# Editing a minibinder against a PapB/FocB family regulator

The target is a PapB/FocB family fimbrial expression transcriptional regulator from Escherichia coli.

Target sequence: MGNNDALLRVRIKQGALVPGKITEDQFCLLVEMSSIRSEKMVQALQEYLVQGKSRIAICENYNLGSSHFSISLDRLQRLSYLASQLSCYYQK

Starting binder: SSRNLKIVDEVYDILNEIEELPVSVPVYEVFVEQKEILDEAALEVIESDGSERDFENFKRAARRFIVALRKEARKSKGDNTKVFELLDKMEALL

Every structure and binding outcome here is a prediction, with no experimental measurement behind it.

## Tyrosine 12 to isoleucine, leucine 43 to glutamate

Problem: Do these edits make the starting binder stickier to the target?

Solution: No, far less sticky, by prediction. The binder's Tyr12 (helix 1) and Leu43 (helix 2) both rest against target Ile71, and Tyr12 also meets target Ser67. The mutant finds no reliable placement, perhaps because a smaller side chain and a charge cover hydrophobic Ile71 poorly.

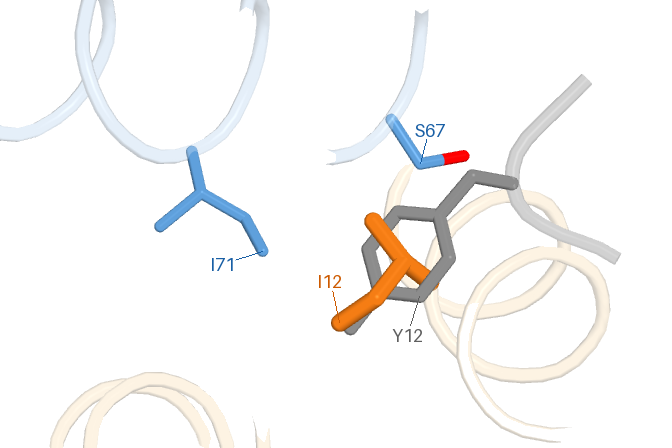
Tyrosine 12 to isoleucine, with the old side chain gray, the new one orange, and target Ser67 and Ile71 blue. The close-ups each come from a single predicted structure, whose polar contacts are dashed; the text follows the consensus of the predictions, so the two can differ.

## Valine 8 to glutamine, aspartate 39 to valine

Problem: Would this pair be a gain or a loss for binding?

Solution: A large predicted loss. Binder Val8 grazes target Ser67, while binder Asp39 lies against target Ile71, near target Asp74. Valine removes a likely repulsion between acids, yet the mutant docks uncertainly, so position 39 may need a polar group.

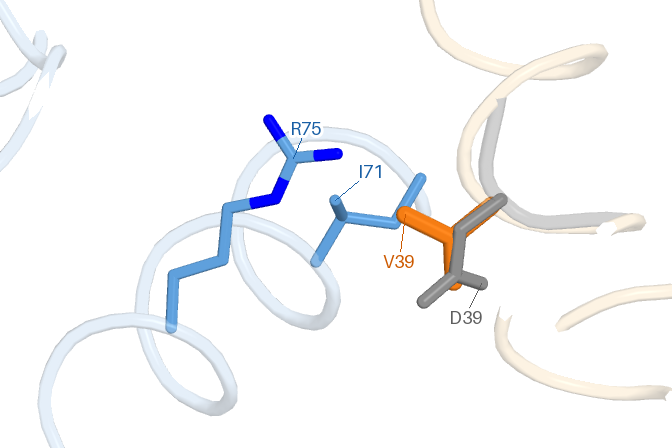
Aspartate 39 to valine, overlaid on the earlier pose beside target Ile71 and Arg75.

## Tyrosine 12 to histidine, leucine 43 to histidine

Problem: For binding, is this mutant an improvement or a regression over the incumbent, still the starting design?

Solution: A large computed regression. No dependable complex emerges. Histidine offers a ring, but a small, polar one, probably a poor substitute for the two side chains covering target Ile71.

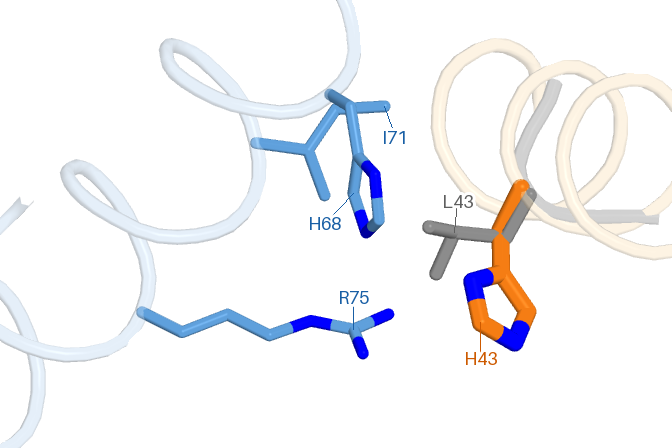
Leucine 43 to histidine, overlaid on the earlier pose beside target His68, Ile71 and Arg75.

## Aspartate 13 to glutamate, aspartate 39 to asparagine

Problem: Does replacing these aspartates make the binder stickier?

Solution: Yes, it is predicted to be stickier, and becomes the incumbent. Binder Asn39 stays against target Ile71 and hydrogen-bonds to target Asp74, which the old acid probably repelled. Binder position 13 loses its hydrogen bond to target Ser66. As the binder shifts, its Tyr12 and Lys35 reach target Ser70, and its Leu43 eases off target Ile71. The neutral amide is a plausible cause, though neither edit is tested alone.

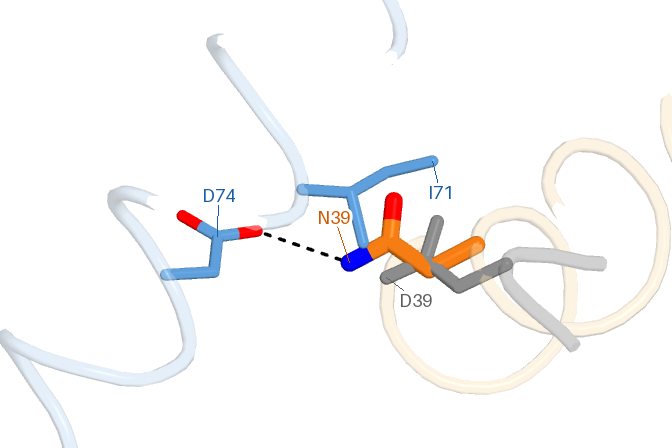
Aspartate 39 to asparagine, with target Ile71 and Asp74.

## Valine 25 to tyrosine, alanine 42 to serine, leucine 43 to valine, isoleucine 46 to valine

Problem: Would these helix 2 edits be a gain or a loss for binding?

Solution: A large modelled loss. The binder moves, and although its Val43 meets target Ile71, Tyr25 loses target Asp5 and the shorter Val46 loses target His68, only brushing target Ser67. Binder Ser42 remains marginal. Thinner packing may explain the result.

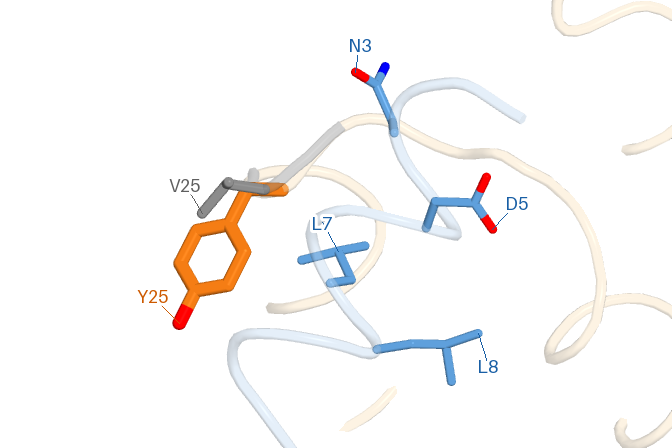
Valine 25 to tyrosine, with target Asn3, Asp5, Leu7 and Leu8.

## Lysine 35 to glutamine, asparagine 39 to phenylalanine

Problem: Does binding improve or regress relative to the incumbent?

Solution: Predicted binding regresses sharply. Binder Lys35 forms a salt bridge with target Asp74, and binder Asn39 hydrogen-bonds to the same acid. Glutamine lacks the charge and phenylalanine the donor, which may be why no convincing complex forms.

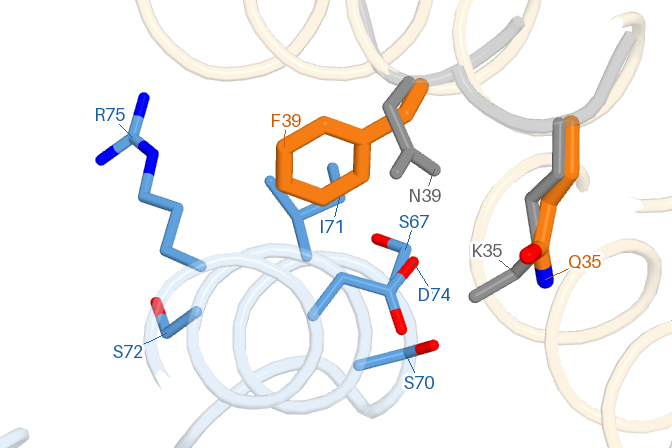
Lysine 35 to glutamine and asparagine 39 to phenylalanine, overlaid on the earlier pose near target Ser70, Ile71 and Asp74.

## Tyrosine 12 to leucine, valine 25 to lysine

Problem: Is the binder stickier with these edits?

Solution: No, it is predicted to be much less sticky. In the incumbent, Tyr12 spans target Ser67, Ser70 and Ile71, and Val25 touches target Asp5. Lysine could suit that acid, but the mutant has no settled position; leucine may not cover what the flat ring does.

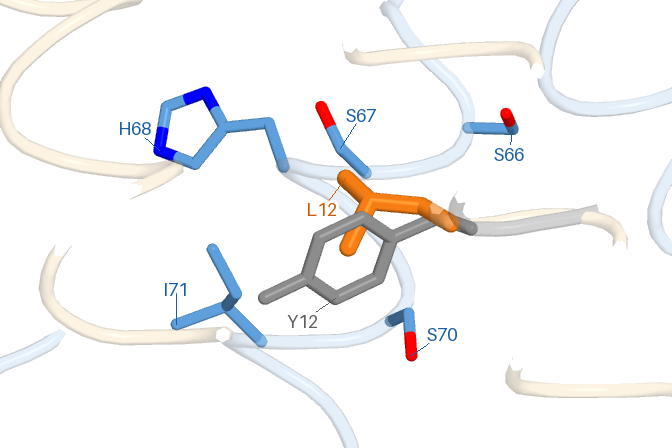
Tyrosine 12 to leucine, overlaid on the earlier pose near target Ser67, Ser70 and Ile71.

## Asparagine 16 to methionine, proline 22 to serine, asparagine 39 to arginine, leucine 43 to phenylalanine

Problem: Would this set be a gain or a loss for binding?

Solution: A large computed loss. The binder shifts, setting Met16 against target Ser67 and Phe43 against target Ile36, Ile71 and Arg75, while its loop residue 22 stays clear. New salt bridges appear, but binder Arg39 lacks the hydrogen bond to target Asp74, and binder Asp9 releases target Gly65 and Ser66. The lost contacts seem to matter more.

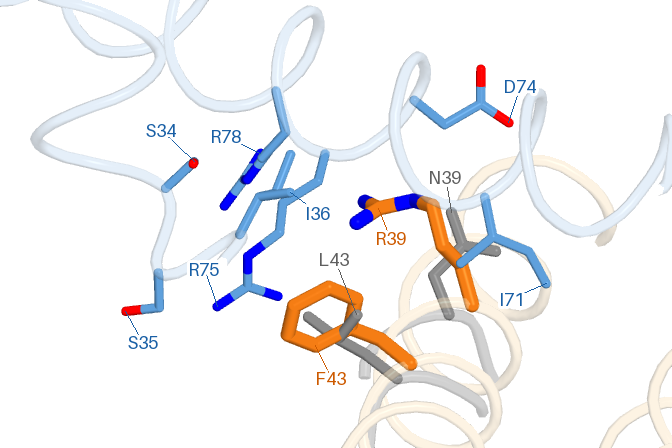
Leucine 43 to phenylalanine and asparagine 39 to arginine, with the old binder overlaid on the new pose near target Ile36, Ile71, Asp74 and Arg75.

## Valine 8 to leucine, glutamate 29 to leucine

Problem: In binding terms, is this mutant an improvement or a regression?

Solution: A predicted improvement, and both edits join the incumbent. Binder Leu8 rests on target Ser67, which valine only grazes. Binder Leu29 brushes target Ile12, where glutamate has no lasting contact. Extra hydrophobic reach at either site may help.

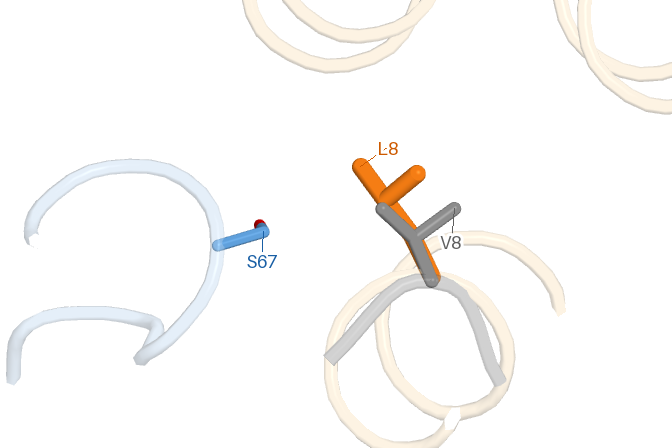
Valine 8 to leucine, with target Ser67.

## Glutamate 13 to aspartate, asparagine 16 to tyrosine, aspartate 54 to alanine, glycine 78 to glutamate

Problem: Do these edits make the binder stickier?

Solution: No, about equally sticky by prediction, so the incumbent stays. Binder Asp13 regains its hydrogen bond to target Ser66, while position 16 trades one with target Ser70 for packing against target Arg55. Binder Val25 leaves target Leu8, and binder positions 54 and 78 lie outside the interface. The exchanges may cancel.

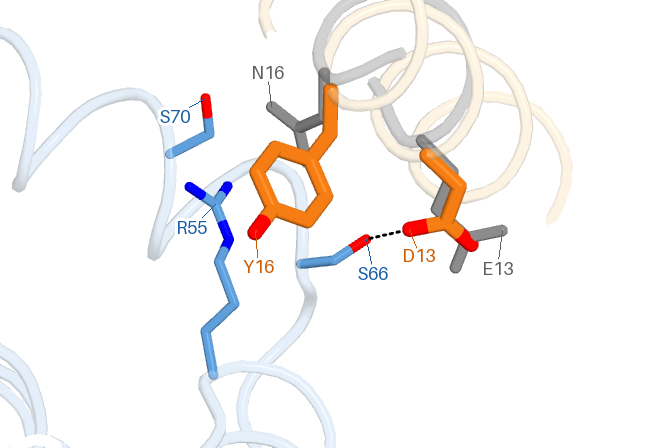
Asparagine 16 to tyrosine and glutamate 13 to aspartate, with target Arg55, Ser66 and Ser70.

## Tyrosine 12 to valine, asparagine 16 to alanine, serine 24 to glutamate, leucine 29 to histidine

Problem: Would binding gain or lose from this combination?

Solution: It is expected to lose heavily. Binder Val12 keeps only target Ser67, Ala16 cannot hydrogen-bond to target Ser70, and Glu24 and His29 lose their positions' faint contacts. The binder slides, loosening its Leu8 and Asp9 contacts, perhaps because smaller side chains leave helix 1 poorly supported.

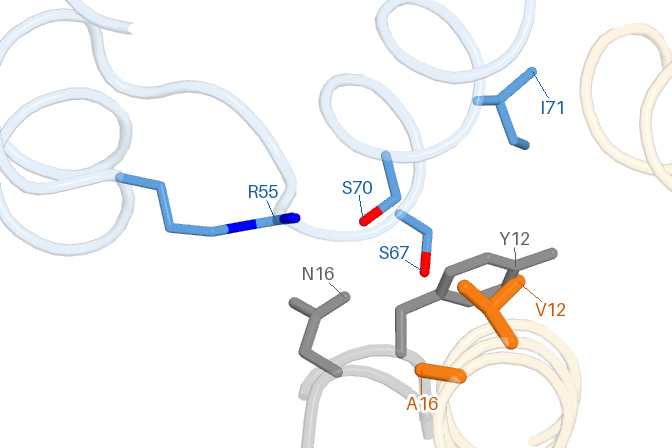
Tyrosine 12 to valine and asparagine 16 to alanine, with target Arg55, Ser67, Ser70 and Ile71.

## Tyrosine 12 to threonine, glutamate 13 to histidine, valine 25 to threonine, lysine 35 to tyrosine

Problem: Is this a binding improvement or a regression over the incumbent?

Solution: A large modelled regression. The binder gives up its ring over target Ile71, its charge opposite target Asp74, and a nonpolar side chain against target Leu8 and Arg9. Any of these could explain why it no longer docks reliably.

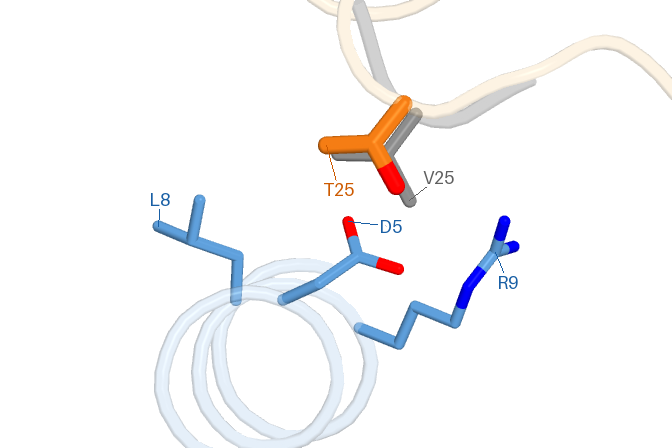
Valine 25 to threonine, overlaid on the earlier pose beside target Asp5, Leu8 and Arg9.

## Leucine 8 to tyrosine, isoleucine 46 to asparagine

Problem: Does this pair make the binder stickier?

Solution: No, far less sticky, as computed. Binder Leu8 and Ile46 lean on target Ser67 and His68 respectively, whereas the mutant's placement is uncertain. Tyrosine may be too bulky, or asparagine too polar.

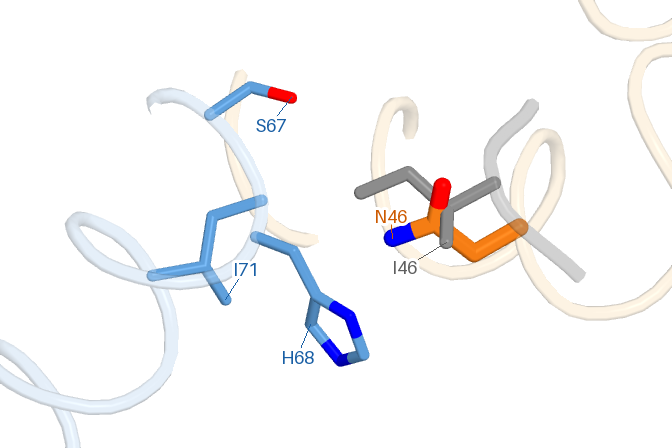
Isoleucine 46 to asparagine, overlaid on the earlier pose beside target Ser67, His68 and Ile71.

## Tyrosine 12 to phenylalanine, tyrosine 28 to leucine, asparagine 39 to histidine, alanine 42 to leucine

Problem: Would these edits be a gain or a loss for binding?

Solution: A large predicted loss. Binder Phe12 sheds only a hydroxyl, but the other edits replace the ring touching target Ile12, remove the amide bonded to target Asp74, and add bulk beside target Ile71. Without a trustworthy complex, the cause remains unclear.

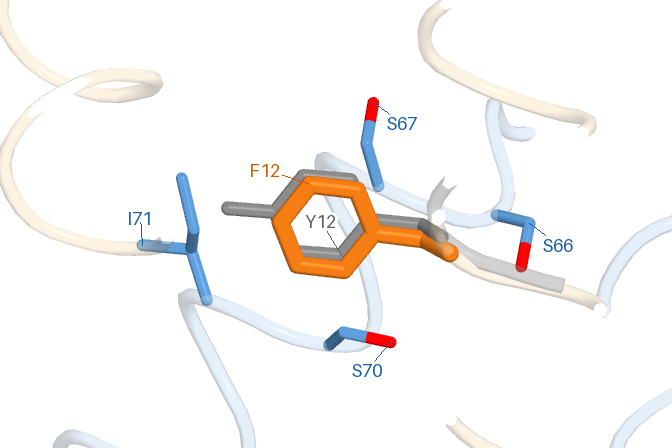
Tyrosine 12 to phenylalanine, with target Ser66, Ser67, Ser70 and Ile71.

## Aspartate 9 to asparagine, valine 23 to alanine, valine 25 to aspartate, isoleucine 46 to serine

Problem: For binding, is this mutant an improvement or a regression?

Solution: A computed regression. Binder Asn9 keeps most of aspartate's hydrogen bonds to target Ser66 and Ser67, and binder Ser46 adds one to target His68. However, binder Ala23 loses a light touch on target Arg9, and Asp25 leaves target Leu8 and Arg9. Reduced hydrophobic surface may be responsible.

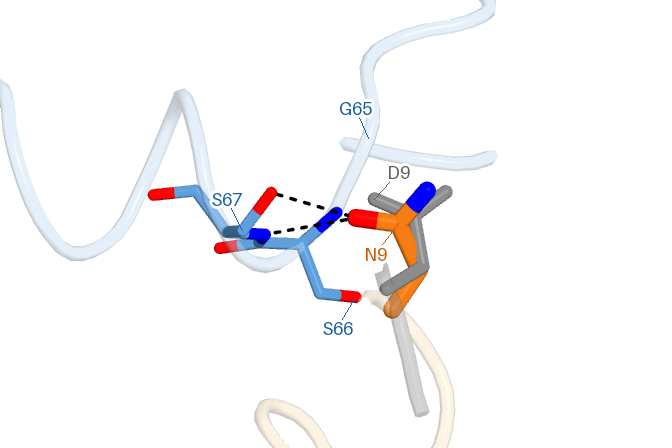
Aspartate 9 to asparagine, with target Gly65, Ser66 and Ser67.

## Lysine 6 to arginine, aspartate 9 to asparagine, glutamate 36 to arginine, valine 67 to alanine

Problem: Does this combination make the binder stickier?

Solution: Yes, stickier by prediction, and all four edits enter the incumbent. Binder Asn9 preserves aspartate's contacts, and binder Arg36 lies against target Arg78 despite their like charges. Binder positions 6 and 67 make no lasting contact. The binder shifts, its Val25 moving to target Val10 while its Glu19 and Leu21 gain backbone hydrogen bonds to target Arg11. This new fit may explain the gain, but no single edit can claim it.

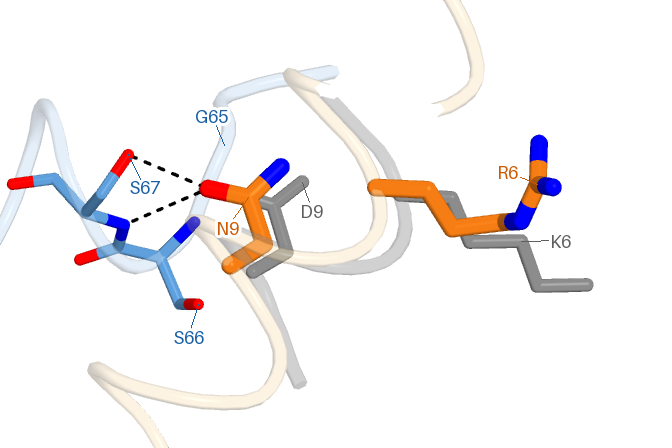
Aspartate 9 to asparagine and lysine 6 to arginine, with target Gly65, Ser66 and Ser67.

## Asparagine 9 to glutamine, tyrosine 12 to tryptophan

Problem: Would these larger side chains be a gain or a loss for binding?

Solution: A large predicted loss. Binder Asn9 hydrogen-bonds to the target backbone at Ser66 and Ser67, with binder Tyr12 packed alongside. The mutant finds no secure fit, suggesting that this patch has little room for extra length or bulk.

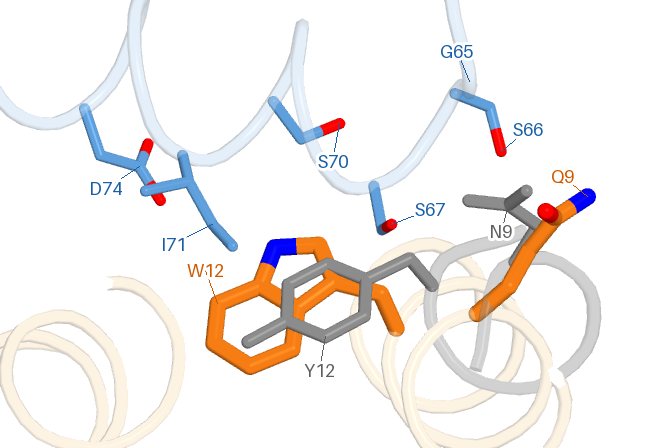
Tyrosine 12 to tryptophan and asparagine 9 to glutamine, with target Gly65, Ser66, Ser67, Ser70 and Ile71.

## What this target wants from a binder

The best design is the incumbent formed by lysine 6 to arginine, aspartate 9 to asparagine, glutamate 36 to arginine and valine 67 to alanine, on top of the earlier Leu8, Glu13, Leu29 and Asn39. It is predicted to bind far better than the start, with a confidently modelled interface.

Final binder: SSRNLRILNEVYEILNEIEELPVSVPVYLVFVEQKRILNEAALEVIESDGSERDFENFKRAARRFIAALRKEARKSKGDNTKVFELLDKMEALL

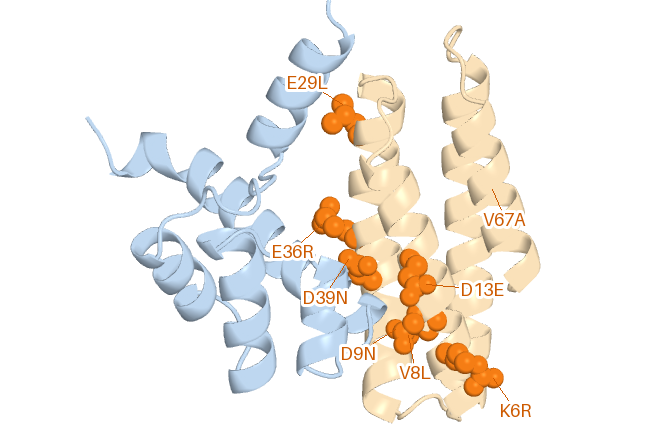
The final complex, with the target pale blue, the binder pale orange and side chains that differ from the start as orange spheres.

On binder helix 1, the predictions favor leucine at 8, a short hydrogen-bonding asparagine or aspartate at 9, and tyrosine at 12 over target Ser67, Ser70 and Ile71. Every mutant replacing Tyr12 fares far worse, though each carries other edits. Positions 13 and 16 appear more tolerant.

On binder helix 2, they favor a positive Lys35 and a small, neutral Asn39 facing target Asp74. Hydrophobic Val25, Tyr28 and Leu29 cover the target's stretch from Leu7 to Gln14, and binder Ile46 covers target Ser67 and His68.

The predictions argue against hydrophobic or bulky replacements at binder position 39, smaller or polar ones at 46, and new contacts that come at the expense of the hydrogen bonds made by positions 9 and 39.